Designing a nanobody against a zebrafish C16orf89 homolog

The target is the UPF0764 protein C16orf89 homolog from Danio rerio, or possibly one domain of it. The site combines helices and loops, with hydrophobic side chains lying among polar and charged ones.

Target sequence: DVIDNILMSLSKGITYFDMQGSNINLDGVVGYIILQAQLREATRTWPHSDFLSLSQRAAAISMLKRLSKSLSTAASTLQETDPKYFKEFEPILDSSFWSLPGEWSSTDPSLVYTSVRAMECYDEHMSDKCMTFLLGTWKDNGTPCIVTKTCRDTMTQFGCPHYSLSHQLLYFMIGTMKGCSKMLKGDLRLSRVNITVGHYKRIFCSNMMKSNQDIFKNSLTGQMQDIFIENILLCGLVGFSDFYKLDWLQSILTWQDQEAGCFGKEEDISHIFEEFLDAPHKRVKRREKTLTDGCSSHMTGVAVSALGGFLNFYLSEQDITKRPII

Starting nanobody: DVQLVESGGGLVQPGGSLRLSCAASGFTFSRYAVGWFRQAPGKEREFIGAISGSGDSTFYAISEKGRFTISRDNSKNTLYLQMNSLRPEDTAVYYCAASYGWPFYSPSSYDYWGQGTLVTVSS

Modelled complex:
């Protein structure tokens, strides 16, 4: 049963968080925050069915209780260990910030770029700064929903690879979830072509889909697994259900460390360390943290939240009133 | 052997309407974004709008706000442009194009073009 397999994996991921949550950085904790939102929605809307479905829902409720308790401790630790980053991103550390899709859509291969830049278009410090302008955390009591010319140009450019691409999508997701849609629409009209926030999300996710298809066919190394899962997480949250593929789910499940419950566990990090030091794909220290057990904070976070997305999708497939019309 | 063939052009009075068609063959039509461009005498080709392969996303030049509607019928391999409230400034040769490149609103991004159909808006 697909639902049982997802719930078993999430339970292991939550147990890992119970034990290691104080060591997980902000990016990993955000993944668990999104999972909290997903479990709340799943338990609220669990379809009526037989006794097995009720026991699955009870397991999800129990997991939600455990997760909520551990998250309050983890948030306190983040405030102490990285107070500036915590202050900048505190609004997204609330599960109510994260909107879940009300309906499902599909990406469009005709929107895939003909060429992708060899290097990331911008670093994570730039994307973080642009997001703080949306969140209103760029200074104490800052005005939210500010779209600077630099951020508009950066976040709307086409042809970006990997993490700069996924962070372009995240920028528009955060803007939408913060309530900045009207400001984003107005500022984006400066081009001679009317490209809406919805258009950008579909363009970015169509390219994230192409990237995932290529990764799945060719190479599933550690760094590629991380971006593969991140693309599923983000585009699934937007509502692109074609990311919720059974064989992709099955792959993610095999990447979980069965004893620890984490993801990205590395026995020999020397080659991964050299790959992360390459300029186009280098992640900043605060965005990635390898814990003492070898687990990746970021990959664990994106994996549990992607699995929460799979949970909500497959539950909606059992509820025929929510099933997409195909 | 990609072909795009426009039809439906002609003479129309200001304020009138016209529907252009573009018949596509020689490629998997539904896999590609397709667009409409026009070229007035002495001017460069101007983007009008584009539609994604699925038809779910339509893009329009801001200057054509609300007057033109792009659609496609993938079962007939045909792209359409409905033009309303036509003005003399709309007089041009109208081209359909199939996109292989980015950005989709630049003429240089398109490898395949139709022969064009002339639209004349005159009293």
């Amino acid at each position: 049963d697909v639902i049982d397999n997802i719930l078993m994996s999430l339970s292991k991921g939550i147990t890992y968080f119970d034990m290691q949550g104080s060591n997980i950085n902000l990016d990993g904790v955000v993944g668990y925050i999104i999972l909290q939102a997903q479990l709340r929605e799943a338990t609220r809307t669990w379809p009526h069915s037989d006794f097995l479905s009720l026991s699955q829902r009870a397991a999800a409720i129990s997991m939600l209780k455990r997760l909520s308790k551990s998250l309050s401790t983890a948030a306190s630790t983040l405030q102490e260990t990285d107070p500036k980053y915590f202050k900048e991103f505190e609004p997204i550390l609330d599960s109510s910030f994260w909107s879940l899709p009300g309906e499902w859509s599909s990406t469009d291969p005709s929107l895939v770029y003909t060429s992708v830049r060899a290097m990331e278009c911008y670093d994570e410090h730039m994307s973080d700064k642009c997001m703080t302008f949306l969140l209103g955390t760029w200074k104490d009591n800052g005005t939210p929903c500010i779209v600077t010319k630099t951020c508009r140009d950066t976040m709307t450019q086409f042809g970006c690879p990997h993490y700069s691409l996924s962070h372009q999508l995240l920028y528009f997701m955060i803007g939408t979830m913060k309530g900045c849609s009207k400001m984003l629409k107005g500022d984006l009209r400066l081009s001679r072509v009317n490209i809406t926030v919805g258009h950008y999300k579909r363009i970015f996710c169509s390219n994230m889909m192409k990237s995932n298809q290529d990764i799945f066919k060719n190479s599933l190394t550690g760094q590629m697994q991380d971006i593969f899962i991140e693309n599923i997480l983000l585009c699934g949250l937007v509502g692109f259900s074609d990311f919720y593929k059974l064989d992709w789910l099955q792959s993610i499940l095999t990447w979980q460390d069965q004893e620890a419950g984490c993801f990205g566990k590395e026995e020999d990090i020397s080659h991964i360390f050299e790959e992360f030091l390459d300029a186009p794909h280098k992640r900043v220290k605060r965005r990635e943290k390898t814990l003492t057990d070898g687990c990746s904070s970021h990959m664990t976070g994106v994996a549990v939240s992607a699995l929460g997305g799979f949970l909500n999708f497959y539950l909606s497939e059992q509820d025929i009133t929510k099933r997409p019309i195909i | 052997d990609v072909q795009l063939v426009e039809s439906g052009g002609g003479l129309v009075q200001p304020g009138g309407s016209l529907r252009l068609s573009c018949a596509a063959s020689g490629f998997t039509f539904s896999r590609y974004a397709v667009g409409w461009f026009r070229q007035a005498p002495g001017k460069e080709r101007e983007f009008i709008g584009a539609i994604s392969g699925s038809g779910d996303s339509t893009f329009y030049a801001i200057s054509e706000k609300g007057r033109f509607t792009i659609s496609r019928d993938n079962s007939k391999n045909t792209l359409y442009l409905q033009m309303n409230s036509l003005r003399p400034e709309d007089t041009a040769v109208y081209y359909c194009a199939a996109s292989y490149g980015w950005p989709f609103y630049s003429p240089s991004s398109y490898d395949y073009w139709g022969q064009g159909t002339l639209v004349t808006v005159s009293s």

All structures and changes in binding described here come from computation, and none has been checked by experiment. Residues are numbered sequentially along each chain, without an antibody numbering scheme. Every mutation is in the binder, and each variant is built on the running best and compared with it.

Problem. Trp102 in CDR3 rests against the target's Leu111, Tyr113, Phe158 and Ile203. What does W102E do?

Solution. The variant is far inferior by the score and is dropped. It has no reliable placement on the target, so its apparent contacts mean little. A short, charged glutamate probably cannot replace a large aromatic ring among hydrophobic neighbors.

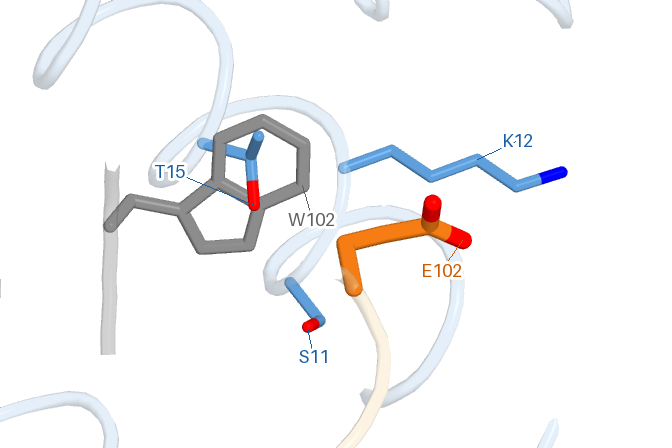
W102E, with the old binder overlaid on the new pose, the old side chain gray, the new one orange, and target Ser11, Lys12 and Thr15 blue. In every panel, a dashed line is a polar contact in that particular model; the text goes by what most predictions agree on, which may be fewer bonds.

Problem. S99D, S106D and P107E put acids at three CDR3 positions that have no lasting contact with the target. What follows?

Solution. The trio is predicted to diminish binding sharply, and the starting design stays. No dependable complex emerges. Lost contacts cannot explain this, though the added charge or the removal of proline might reshape the loop.

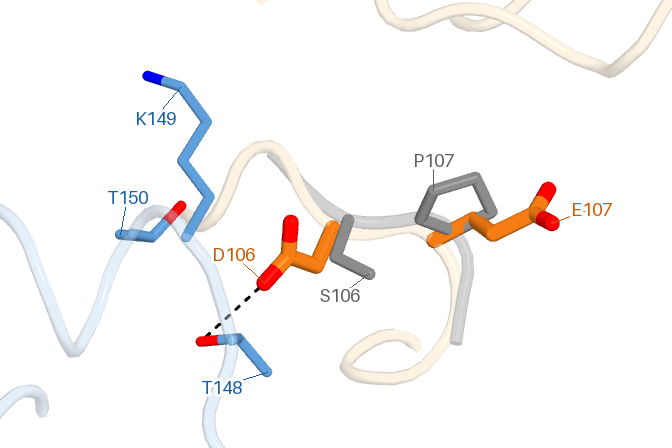
S106D and P107E in overlay, with target Thr148, Lys149 and Thr150.

Problem. Arg31 in CDR1 only grazes the target's Ser110. How does R31S fare?

Solution. It outperforms in silico and becomes the running best. Serine grazes the same residue, so the contacts do not account for the gain.

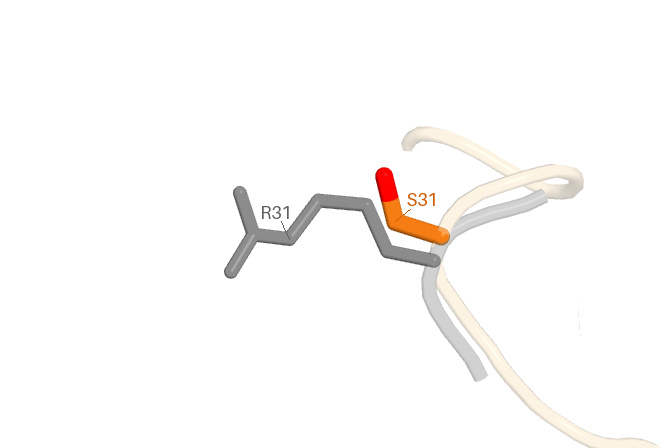
R31S, with no target residue close enough to draw.

Problem. In CDR2, Gly53 and Ser54 hydrogen-bond to the target's Asp108, while the backbones of Gly53 and Thr58 bond to target Ser110 and His199, respectively. Pro103 in CDR3 brushes target Thr114. What comes of G53Q, S54P, T58L and P103S together?

Solution. The variant underperforms badly in silico and is set aside, its position on the target uncertain. Proline lacks both serine's hydroxyl and a backbone NH, and replacing glycine restricts how a loop can turn. Either could disrupt the bonds to Asp108, but no mutation is tested alone.

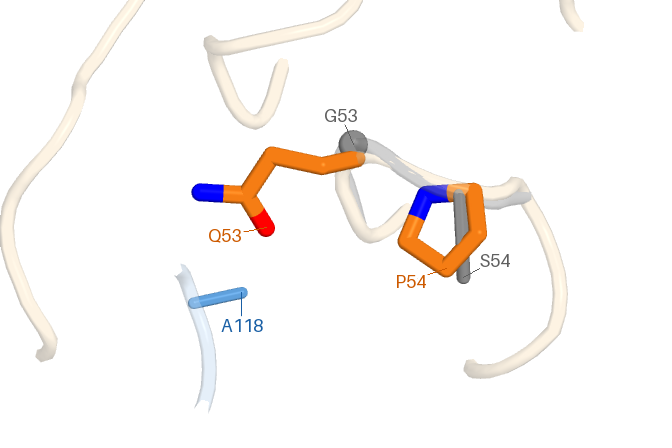
G53Q and S54P in overlay, with target Ala118.

Problem. Ala33 in CDR1 skims the target's Ser110, and Ser52 in CDR2 bonds to target Asp108 and leans on Leu111. The binder's Trp102 covers its hydrophobic patch, here including Ile195, and pairs its backbone with target Val112 and Thr114. What do A33V, S52H and W102L do?

Solution. The result is far inferior by the score and is not kept. No convincing pose is found. Leucine is hydrophobic but may cover too little of the patch, while histidine may crowd the space that serine occupies.

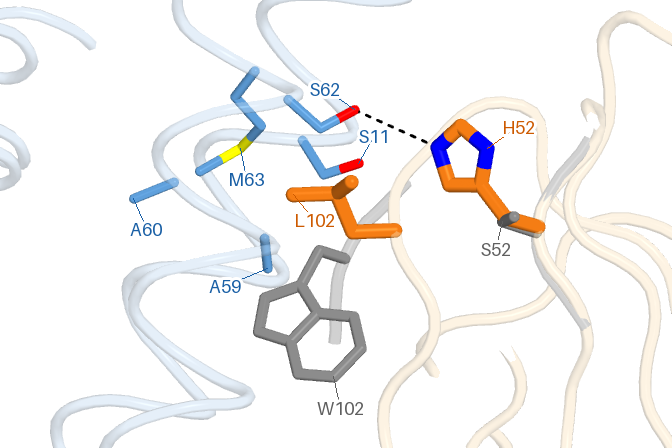
W102L and S52H in overlay, with target Ser11, Ala59, Ala60, Ser62 and Met63.

Problem. Phe27 in CDR1 and Ser106 and Pro107 in CDR3 make no steady target contact, and the binder's Ser31 grazes target Ser110. What happens with F27R, S31R, S106D and P107E?

Solution. The set is predicted to boost binding, and all four mutations enter the running best. None gains a contact, and the binder's Gly53 loses its bond to target Asp108, so the interface offers no explanation. Since S106D and P107E are tolerated here, S99D becomes the likelier culprit in the earlier acidic trio, although F27R might be compensating.

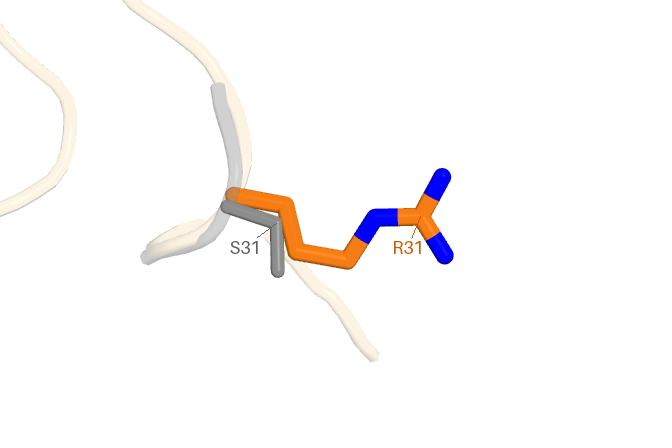
S31R, with no target residue near enough to show.

Problem. The binder's Arg27 has no regular partner on the target, while Tyr100 and Ser109 in CDR3 lightly touch target Val112 and Thr114, respectively. How do R27F, Y100T and S109E fare?

Solution. They underperform by a wide margin in silico and are discarded. The model cannot place this binder with confidence. Losing a ring or adding a charge at the edge of the interface might unsettle CDR3.

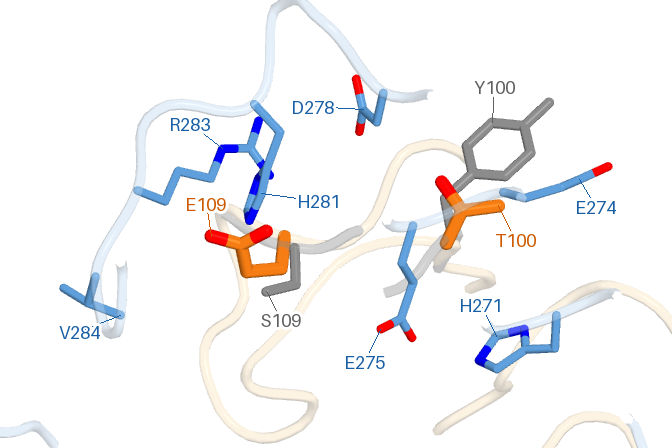
Y100T and S109E in overlay, with target residues including His271, Glu274, Glu275 and Arg283.

Problem. Now take R27F and Y100T with S99A. Of the three binder residues replaced, only Tyr100 reaches the target, faintly, at Val112. What is the result?

Solution. The variant is about level by the score, and the running best stands. Thr100 brushes target Pro109, Ser110 and Val112. The binder's Gly53 regains its bond to Asp108, its Asp56 forms a salt bridge with Arg202, and its Phe59 meets Val193, while its Ile62 loses Asn194. Because R27F and Y100T are tolerated here, S109E is the likeliest cause of the previous drop.

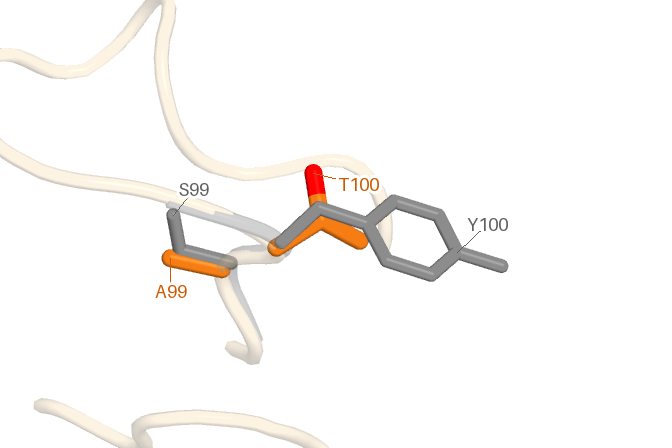
Y100T and S99A, with no target residue within drawing range.

Problem. In the framework, Ile62 lies against the target's Leu188, Arg192, Val193 and Asn194 and shares a backbone hydrogen bond with Arg192. The binder's Ser63 and Arg27 have no steady contacts. What do R27F, I62V and S63E change?

Solution. Predicted binding is about unchanged, so none is carried forward. The smaller valine loses Leu188 but keeps the rest, and Glu63 makes a salt bridge with target Arg192. The binder's Tyr105 gains target Ser191, and target Arg202 trades a hydrogen bond from Ser57 for a salt bridge from Asp56. The new charge pairs may barely repay the cost of shedding water.

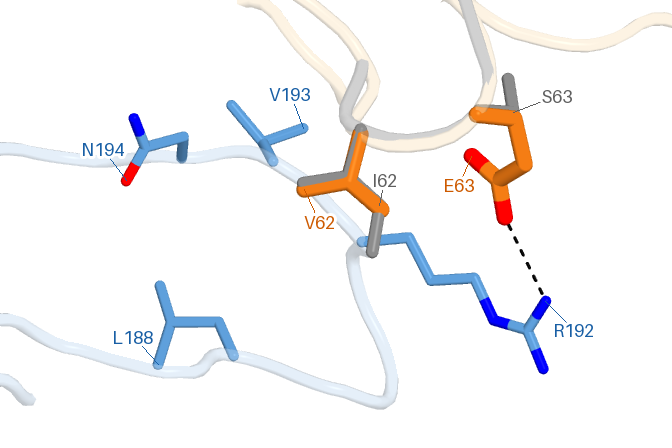
I62V and S63E, with target Leu188, Arg192, Val193 and Asn194.

Problem. The binder's Arg31 skims target Ser110, and its Ser63 has no lasting partner. What about R31S with S63E?

Solution. The pair performs much like the running best in silico and is not adopted. Glu63 again bridges to target Arg192, the binder's Gly53 bonds to Asp108, and its Tyr105 meets Ser191. Extra contacts need not improve a prediction, and the earlier benefit of R31S seems to depend on the surrounding sequence.

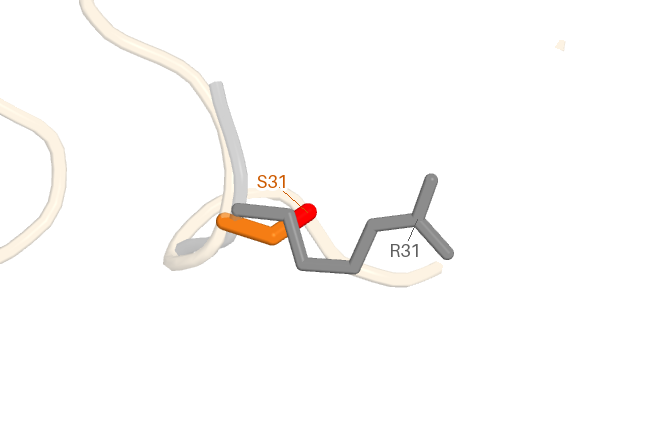
R31S, with no target residue close enough to appear.

Problem. The binder's Ile62 contacts target Leu188 and Arg192 through Asn194, whereas framework Ser63 and CDR3 Ala98 and Ser99 have no steady contacts. What do I62V, S63D, A98K and S99A bring?

Solution. The variant is superior by the score and becomes the running best. Val62 keeps the backbone bond and still lies against Arg192 and Val193, while the other three gain no partner. S63D and A98K are the mutations not already seen in neutral variants and might act through charge or loop shape, but neither is isolated, and the contacts leave the gain unexplained.

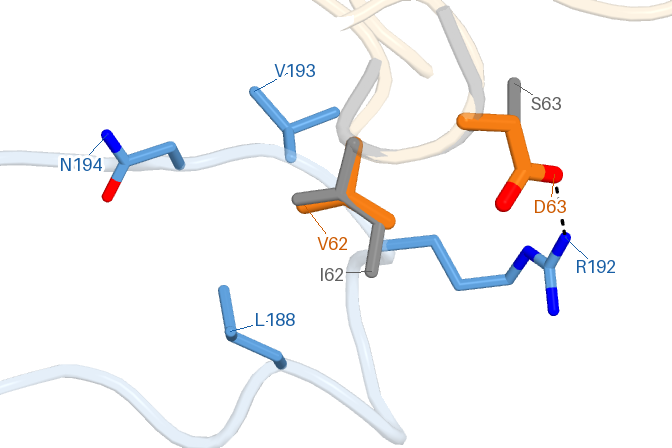
I62V and S63D, with target Leu188, Arg192, Val193 and Asn194.

Problem. The binder's Tyr100 now rests on target Thr114, its Arg31 grazes Ser110, and its Arg27 remains unpartnered. How do R27F, R31S and Y100T compare?

Solution. They roughly tie by the score, leaving the running best in place. Thr100 only just reaches Thr114, which suggests that the ring's contact there contributes little.

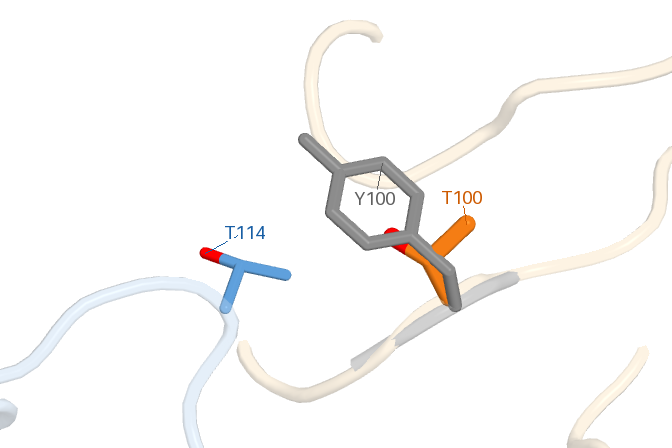
Y100T, with target Thr114.

Problem. In CDR2, Asp56 brushes the target's Arg202, and Phe59 sits against target Leu111, His199 and Ile203. The binder's Trp102 holds its hydrophobic patch and backbone bonds. What follows from D56Q, F59H and W102M?

Solution. The combination is predicted to diminish binding greatly and is rejected, with no trustworthy pose. Both original rings cover Leu111 and Ile203, so a more polar histidine and a flexible methionine plausibly weaken the same hydrophobic core.

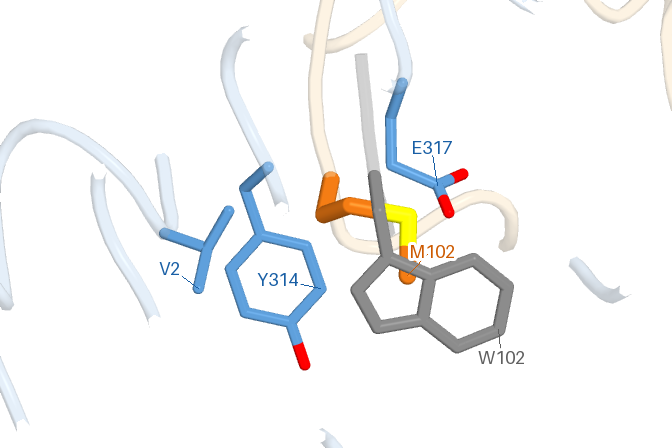
W102M in overlay, with target Val2, Tyr314 and Glu317.

Problem. Ser52 and Ser54 in CDR2 both hydrogen-bond to the target's Asp108, and Ser52 also touches target Leu111. What do S52R and S54H do?

Solution. The variant underperforms heavily in silico and is dropped. Its placement is unresolved. Arginine can pair with aspartate in principle, but two bulky side chains probably do not fit where the serines bond at close range.

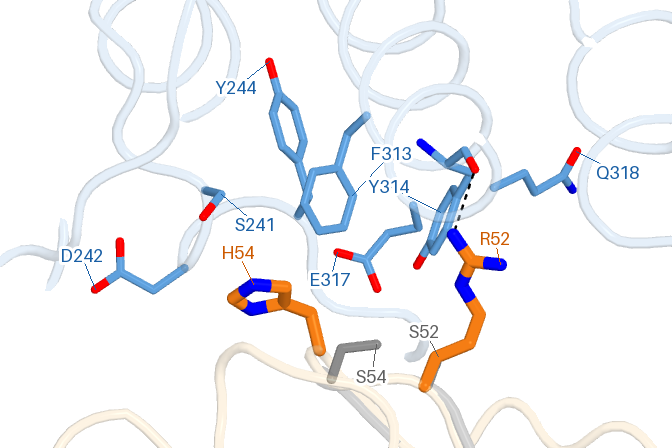
S54H and S52R in overlay, with target residues including Asp242, Tyr244, Tyr314 and Glu317.

The overall best is the variant that adds I62V, S63D, A98K and S99A to the retained F27R, S106D and P107E, with position 31 back at arginine. It is far superior to the start by the score, and its interface is modelled with confidence.

Final nanobody: DVQLVESGGGLVQPGGSLRLSCAASGRTFSRYAVGWFRQAPGKEREFIGAISGSGDSTFYAVDEKGRFTISRDNSKNTLYLQMNSLRPEDTAVYYCAKAYGWPFYDESSYDYWGQGTLVTVSS

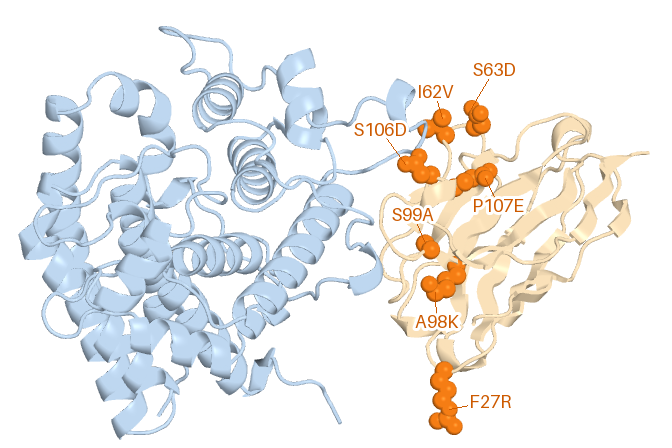
The final complex, with the target pale blue, the binder pale orange, and side chains that differ from the start as orange spheres.

What does this target want from a binder? The predictions favor large aromatics on its hydrophobic patch: Trp102 against target Leu111, Tyr113, Phe158, Ile195 and Ile203, with Phe59 alongside. They favor small residues in CDR2, where Ser52 and Ser54 bond to target Asp108 and Gly53 to Ser110. The binder's Phe47, Tyr105 and a valine or isoleucine at 62 surround target Val193, supported by backbone bonds from positions 60 and 62 to target Asn194 and Arg192.

The predictions argue against replacing Trp102 and, on evidence from combined mutations, against enlarging residues 52 to 54 or placing acids at 99 and 109. The predicted gains come from variants that keep the core intact and mostly alter residues with little or no target contact.